# A minibinder against the strand face of an ACT domain

The surface covered by this binder was a patch of β-strands and adjoining loops on an ACT domain-containing protein from Chloroflexota. Two phenylalanines and an isoleucine gave the patch a hydrophobic center, with polar and charged side chains around the rim.

Target sequence: MRIKQVSVFVSNEPGRLVDMLKPLSDNEIDIQALSVADSTDFGIVRMVVSNTEGAVKALHDAQFTVRINEVLVYDMPNVPGGLLKAVVEPLAKVGINLEYFYAFTESETGKAKVVLKVSDIDRAEDVLGKG

Starting minibinder, 81 residues: SPDDSGEPLSPEQIEAKIERYARQLLKFLKENGFGPDHPDVKRFKSGVEDNPETRRKLREFLKENPGAKPYEVILFVFKNN

Structure prediction before any mutation:
């Protein structure tokens, strides 16, 4: 399944994550999944939210650098090595780069899910299935 | 290192610091999906490269703040461009 992800550039200064979360809370935007990727000086907060366009507006109005991209969502494989066999190996065989992934629990169902960011989303969906 | 200690910077060191921090940020942004077409990437790049007044103010900021971190330089450019 294809969904929209919000990515936010953050500096590694104290309190910056709180500053990012506040406009989302003030606009009643629920964070359904979140992952942080950082370096020494910078970070990216990746989110799946209840209202993508509302989140982008709220974050932009709060002076954050933000963008939207598409990601794939699948059920988390419930066996040892399942992510390797079901996702990583099939993508590697066709030369699709798995740029990153992260897990979350879907609040409505309690099911474990995985978010995938890939170099070629159309081909990745053809290989892995629509979902 | 002397840059991390807050010691005074020479004009050449100030220029090198601006270039290094801008390059590091632009590379990080591009690697994380914020490419050259993003409005904020364009605004940051134009402020550092194409706006002499912003560049002058940034030099003055670094002269007064030789230990400034990359994020402080970035915030300064956004506030003053």
């Amino acid at each position: 399944m294809r969904i929209k992800q919000v990515s936010v550039f953050v500096s590694n200064e104290p309190g910056r994550l709180v500053d990012m979360l506040k406009p989302l809370s003030d606009n009643e935007i629920d964070i359904q999944a979140l992952s942080v990727a950082d370096s020494t000086d910078f970070g990216i907060v990746r989110m799946v939210v209840s209202n993508t366009e509302g989140a982008v507006k709220a974050l932009h109005d709060a002076q954050f650098t933000v963008r939207i991209n598409e990601v794939l969502v699948y059920d988390m494989p419930n066996v040892p090595g399942g992510l390797l066999k079901a996702v990583v190996e099939p993508l590697a065989k066709v030369g699709i780069n798995l740029e990153y992934f992260y897990a979350f629990t879907e609040s409505e169902t309690g099911k474990a899910k995985v978010v995938l960011k890939v170099s070629d989303i159309d081909r990745a969906e053809d290989v892995l299935g629509k979902g | 290192s002397p840059d991390d200690s807050g010691e005074p910077l020479s004009p050449e060191q100030i220029e090198a610091k601006i270039e290094r921090y801008a390059r590091q940020l632009l590379k990080f942004l591009k690697e994380n999906g914020f490419g050259p077409d993003h409005p904020d990437v364009k605004r940051f790049k134009s402020g550092v490269e194409d706006n002499p007044e912003t560049r002058r103010k940034l030099r003055e900021f670094l002269k007064e703040n030789p230990g400034a971190k990359p994020y402080e330089v970035i915030l300064f450019v956004f506030k003053n461009n």

Every structure and outcome described here came from computational prediction, and none was measured. Each candidate was made from, and compared with, the best design so far, called the reference.

At the start, the binder's helix 1 lay across target Phe9, Phe42 and Ile44. The following loop ran along target Thr65 to Arg67, while the beginning of helix 4 reached target Ser11, Glu13, Asp41 and Phe42.

## N32W and P70Y

The first candidate, N32W in helix 1 with P70Y in helix 4, was computed to be unfavorable. Binder Asn32 had rested on target Ile44 and hydrogen-bonded to Arg46, while binder Pro70 lay against target Asp41 and Phe42. The candidate could not be placed reliably on the target. Two large aromatic groups may have crowded these sites, but their effects could not be separated.

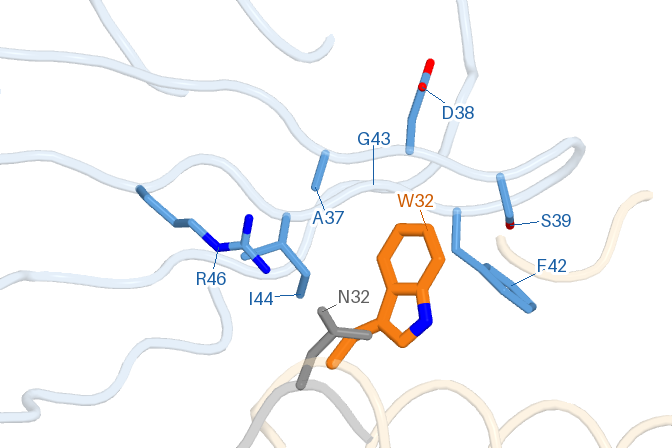
N32W laid onto the reference pose near target Phe42, Ile44 and Arg46, with the old side chain gray, the new one orange and target residues blue. These views use one predicted model apiece and draw its polar contacts as dashes; only those that persist from model to model count as bonds in the text.

## F28L and F34M

Combining F28L in helix 1 with F34M in the following loop was computed to be unfavorable. Binder Phe28 had covered target Phe9, Phe42, Gly43 and Ile44, and binder Phe34 had spanned target Ser7, Val8, Ile44 and Thr65 to Arg67. No dependable pose emerged. Both replacements were still hydrophobic, which suggested that at least one site needed a broad, flat ring.

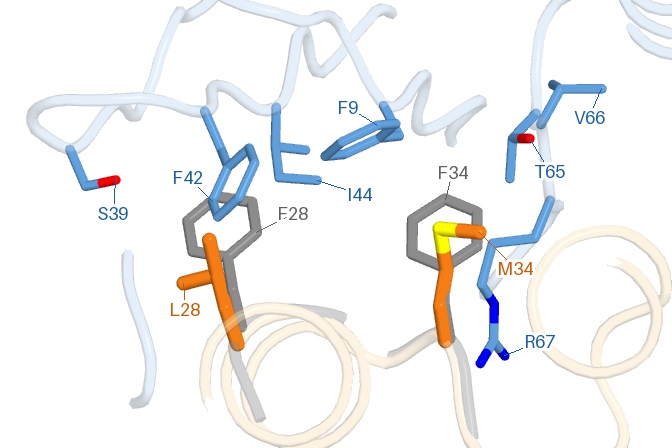
F28L and F34M overlaid on the reference pose, with target Phe9, Phe42, Ile44 and Thr65 to Arg67.

## P70V and I74V

Two helix 4 mutations, P70V and I74V, were computed to be about neutral and were not kept. Binder Val70 met target Asp41 and Phe42 as the proline had. Binder Ile74 had packed against target Phe42, whereas the shorter valine only grazed that ring and Phe9. Binder Asn32 also lost its hydrogen bond to target Arg46, so this small loosening appeared to be tolerated.

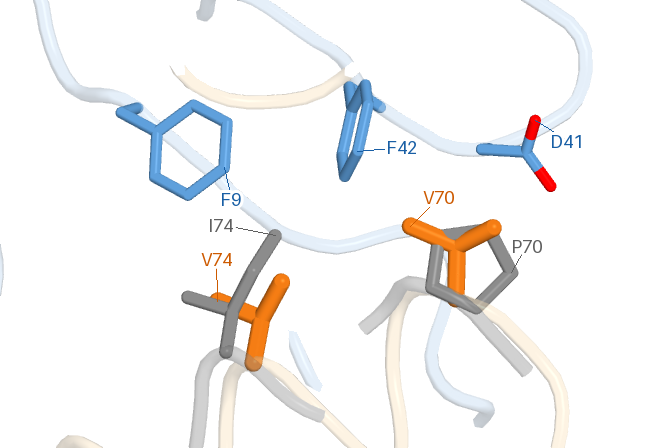
P70V and I74V beside target Phe9, Asp41 and Phe42.

## N32I

On its own, N32I in helix 1 was computed to be unfavorable. Isoleucine might have suited target Ile44, but its side chain could not replace the asparagine's hydrogen bond to target Arg46. Since the previous candidate had lost that bond at little cost, the branched shape or the absence of a polar group may also have mattered. The pose was too uncertain to decide.

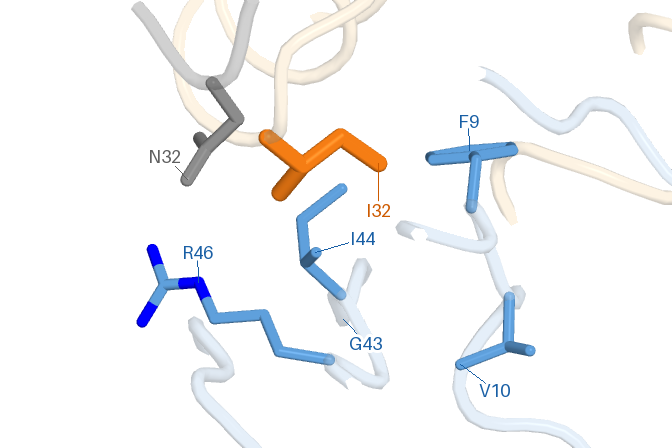
N32I superimposed on the reference pose near target Phe9, Ile44 and Arg46.

## P2D

P2D, in the binder's N-terminal loop, was computed to make essentially no difference, and the reference stood. The proline had made no consistent contact with the target, and the aspartate variant had no reliable pose. A neutral result fitted a position outside the interface.

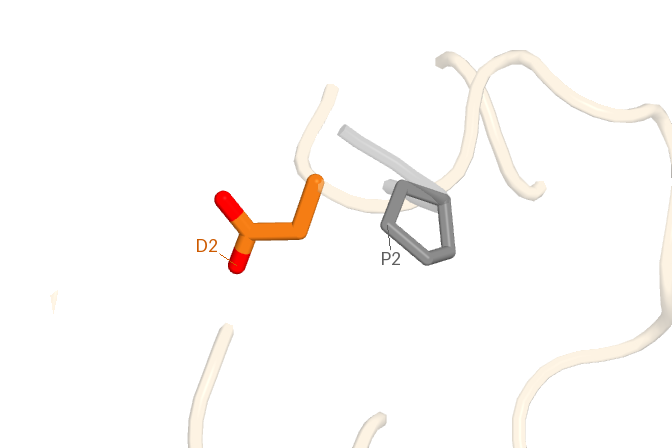
P2D laid onto the reference pose, with no target residue near enough to be drawn.

## D40M and Y71N

The candidate carrying D40M in helix 2 and Y71N in helix 4 was computed to be unfavorable. Binder Asp40 had touched and hydrogen-bonded to target Thr65, and binder Tyr71 had leaned on target Ser11 and Glu13. The new contacts were uncertain. Methionine lacked the carboxylate and asparagine lacked the ring's reach, so either loss could have been responsible.

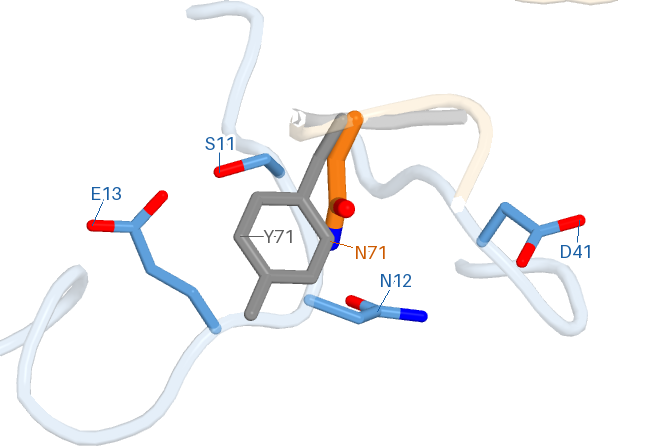
Y71N overlaid on the reference pose, with target Ser11, Asn12, Glu13 and Asp41.

## F28M and N32Y

Together, F28M and N32Y were computed to be unfavorable. Binder Phe28 and Asn32, a turn apart on helix 1, had both touched target Ile44. The mutations took a ring off the hydrophobic center and put a bulky one where a small amide had met target Arg46. With no trustworthy pose, poor fit was only a plausible explanation.

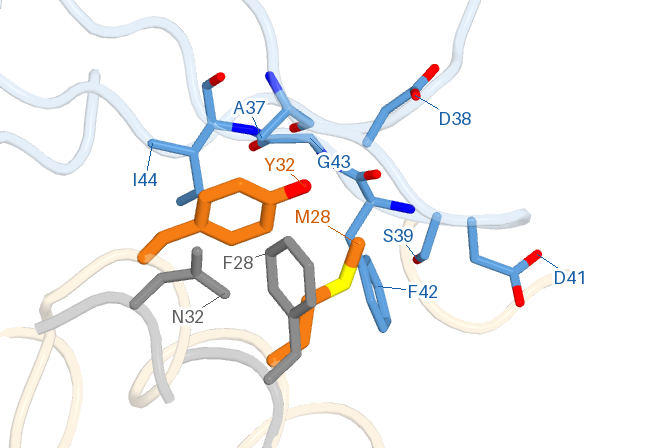
F28M and N32Y set on the reference pose near target Ser39, Phe42, Gly43 and Ile44.

## L25A and L29V

Shortening two helix 1 leucines through L25A and L29V was computed to be unfavorable. Binder Leu25 had contacted target Phe9 and Phe42, and binder Leu29 had also rested on target Phe9. The candidate's placement was unresolved. Trimming both may have left that ring poorly covered, or valine may have suited the helix less well; neither mutation could be blamed individually.

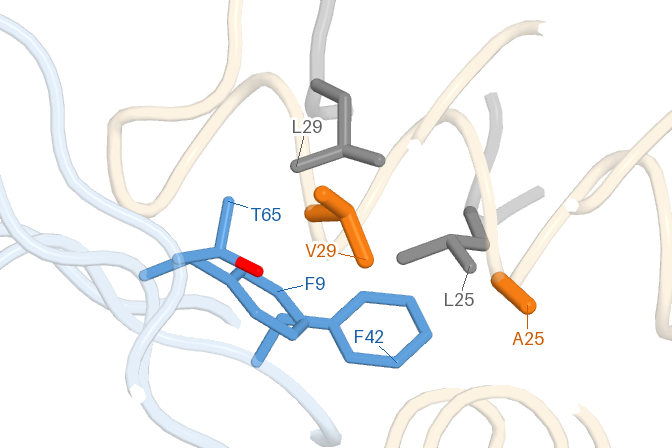
L25A and L29V laid onto the reference pose, with target Phe9, Phe42 and Thr65.

## L25F

The single mutation L25F was computed to be unfavorable. It put a rigid ring on helix 1 where the leucine had already reached target Phe9 and Phe42. There may have been too little room for it, although no convincing pose was available to confirm crowding.

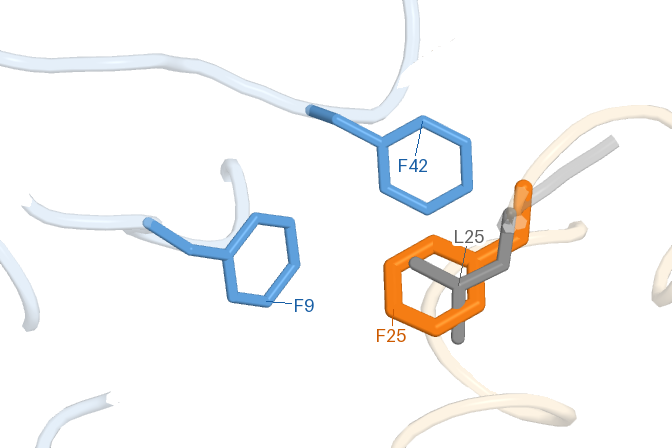
L25F next to target Phe9 and Phe42.

## L29Y and I74V

Pairing L29Y in helix 1 with I74V in helix 4 was computed to be unfavorable. The original side chains had packed against target Phe9 and Phe42, respectively, and their replacements could not be placed with confidence. I74V had been tolerated alongside P70V, so suspicion fell on the larger, more polar tyrosine, though it was never tested alone.

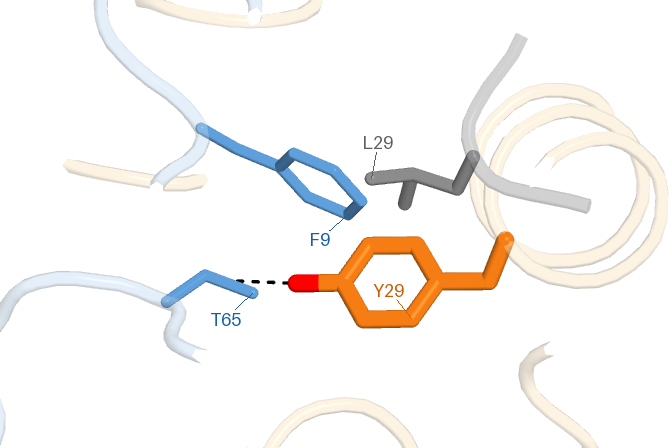
L29Y with target Phe9 and Thr65.

## G33N and Y71Q

G33N, in the loop after helix 1, and Y71Q, in helix 4, were jointly computed to be unfavorable. The backbone of binder Gly33 had hydrogen-bonded to target Arg67, and adding a side chain could have altered that turn. Glutamine, meanwhile, offered no flat ring to target Ser11 and Glu13. The prediction settled on no clear pose, leaving both explanations open.

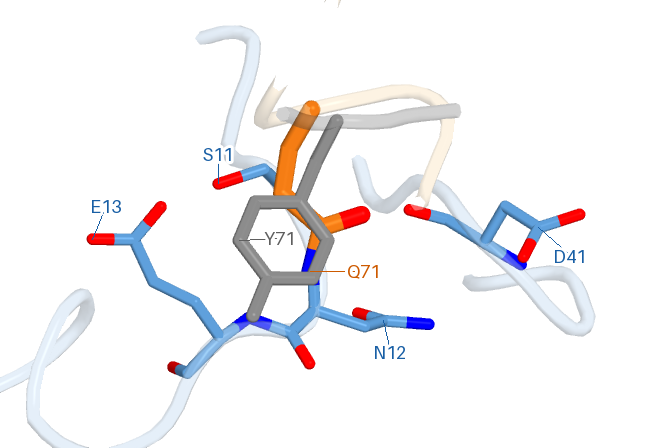
Y71Q superimposed on the reference pose near target Ser11, Asn12, Glu13 and Asp41.

## Q24K and L25A

The adjacent helix 1 mutations Q24K and L25A were computed to be strongly favorable, and this candidate became the reference. Binder Gln24 had only brushed target Phe42, but the lysine formed a salt bridge with target Asp41. Binder Ala25 still packed against target Phe42 while giving up Phe9. Elsewhere, binder Phe28 gained contact with target Ser39, and binder Tyr71 with target Phe9 and Val10.

The charge pair may have anchored the helix while the smaller side chain let the binder settle differently. L25A had also appeared in an unfavorable pair, and Q24K was never tested alone, so the credit belonged to the combination.

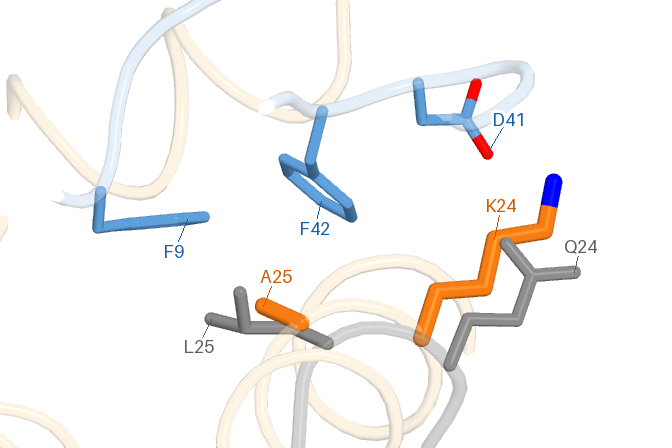
Q24K and L25A facing target Phe9, Asp41 and Phe42.

## A25S and N32E

Against the new reference, A25S with N32E in helix 1 was computed to be strongly unfavorable. Serine introduced a hydroxyl where binder Ala25 had met the nonpolar ring of target Phe42. Glutamate might have been expected to pair with target Arg46, but it was longer than binder Asn32 and brought a charge close to target Ile44. Either mismatch was possible, and no reliable pose distinguished them.

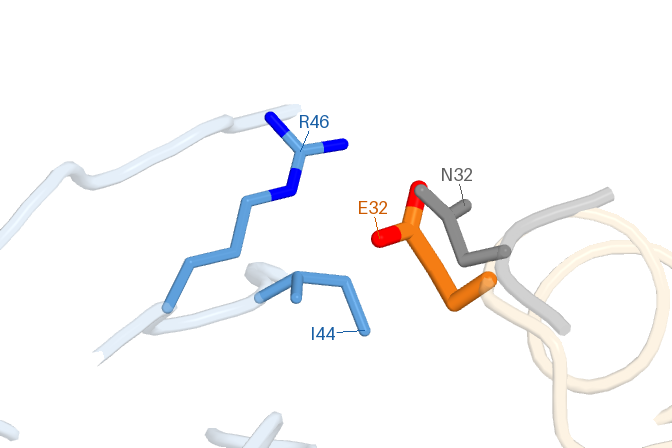
N32E overlaid on the reference pose beside target Ile44 and Arg46.

## F78L

F78L in helix 4 was computed to be favorable and was carried forward. Both side chains made only glancing contact with target Thr65, so the local contacts did not explain the gain. Farther away, binder Tyr71 acquired a hydrogen bond to the backbone of target Phe9, perhaps because the smaller leucine let helix 4 adjust.

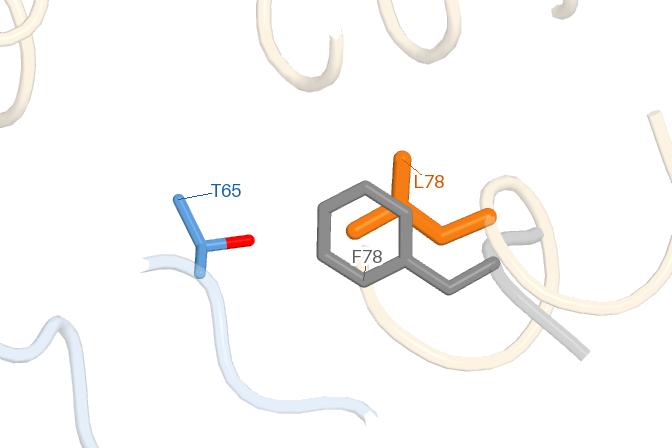
F78L near target Thr65.

## Y71R

Placing arginine in helix 4 through Y71R was computed to be strongly unfavorable. By then binder Tyr71 lay against target Phe9, Val10, Ser11 and Phe42, besides making its backbone hydrogen bond. The arginine variant had no well-defined pose. A flexible, charged chain probably could not reproduce the tyrosine's ring packing and hydrogen bonding, a reading consistent with the unfavorable pairs containing Y71N and Y71Q.

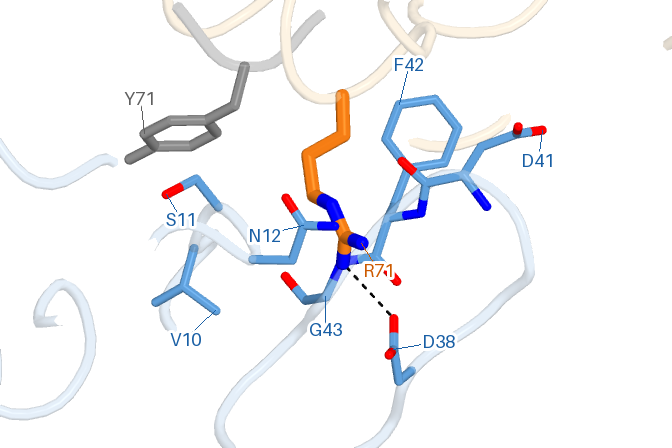
Y71R among target Val10, Ser11, Asn12, Asp41 and Phe42.

## K69H and L75K

With K69H in the loop before helix 4 and L75K within that helix, the candidate was computed to be favorable, and both mutations were kept. Binder Lys69 had scarcely reached target Glu13. The histidine packed against target Glu13 and Asp41, and hydrogen-bonded to target Asn12 and the backbone of Asp41. Binder position 75 only skimmed target Gln63 before and after.

These contacts pointed toward the histidine, although no candidate isolated it. The gain came despite binder Glu72 now lying near the like charge of target Glu13.

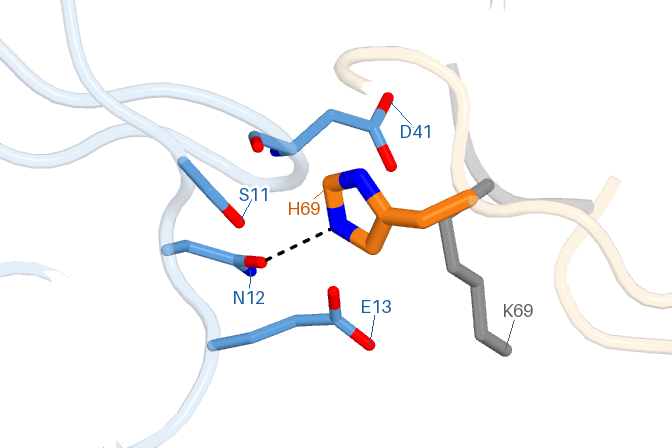
K69H with target Ser11, Asn12, Glu13 and Asp41.

## The resulting design and what the target wants

The best design carried Q24K, L25A, K69H, L75K and F78L. It was computed to be far more favorable than the start, and its interface was predicted with confidence.

Final sequence: SPDDSGEPLSPEQIEAKIERYARKALKFLKENGFGPDHPDVKRFKSGVEDNPETRRKLREFLKENPGAHPYEVIKFVLKNN

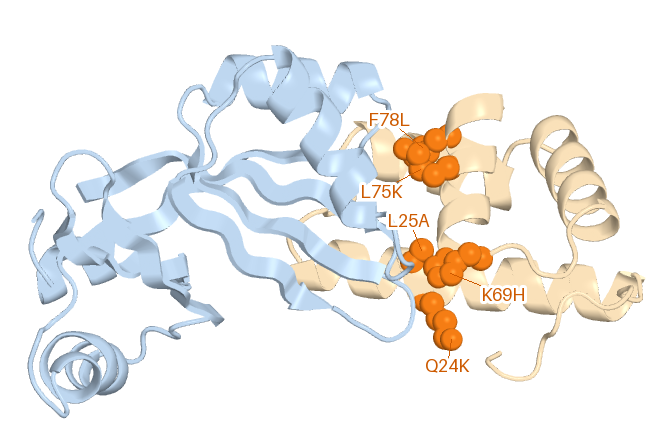
The whole final complex, with the target pale blue, the binder pale orange and side chains that differ from the start shown as orange spheres.

The predictions favored a binder with aromatic rings at three positions: Phe28 over the target's hydrophobic center, Phe34 across the neighboring strands, and Tyr71 packing against target Phe9 and bonding to its backbone. Around them, the preferred binder side chains were modest and nonpolar: Leu29, Pro70, Ile74 and, in company with Lys24, Ala25.

At the rim, the favored design matched polar groups closely. Binder Lys24 paired with target Asp41, binder Asn32 with target Arg46, and binder His69 with target Asn12 and Asp41. Binder Gly33, His38 and Asp40 made hydrogen bonds along target Thr65 to Arg67.

The predictions argued most directly against phenylalanine at binder position 25, isoleucine at 32 and arginine at 71. Less directly, the paired mutations suggested avoiding the loss of the binder's rings at 28 and 34, bulk or negative charge at 32, polarity at 25, and a change of size at 29.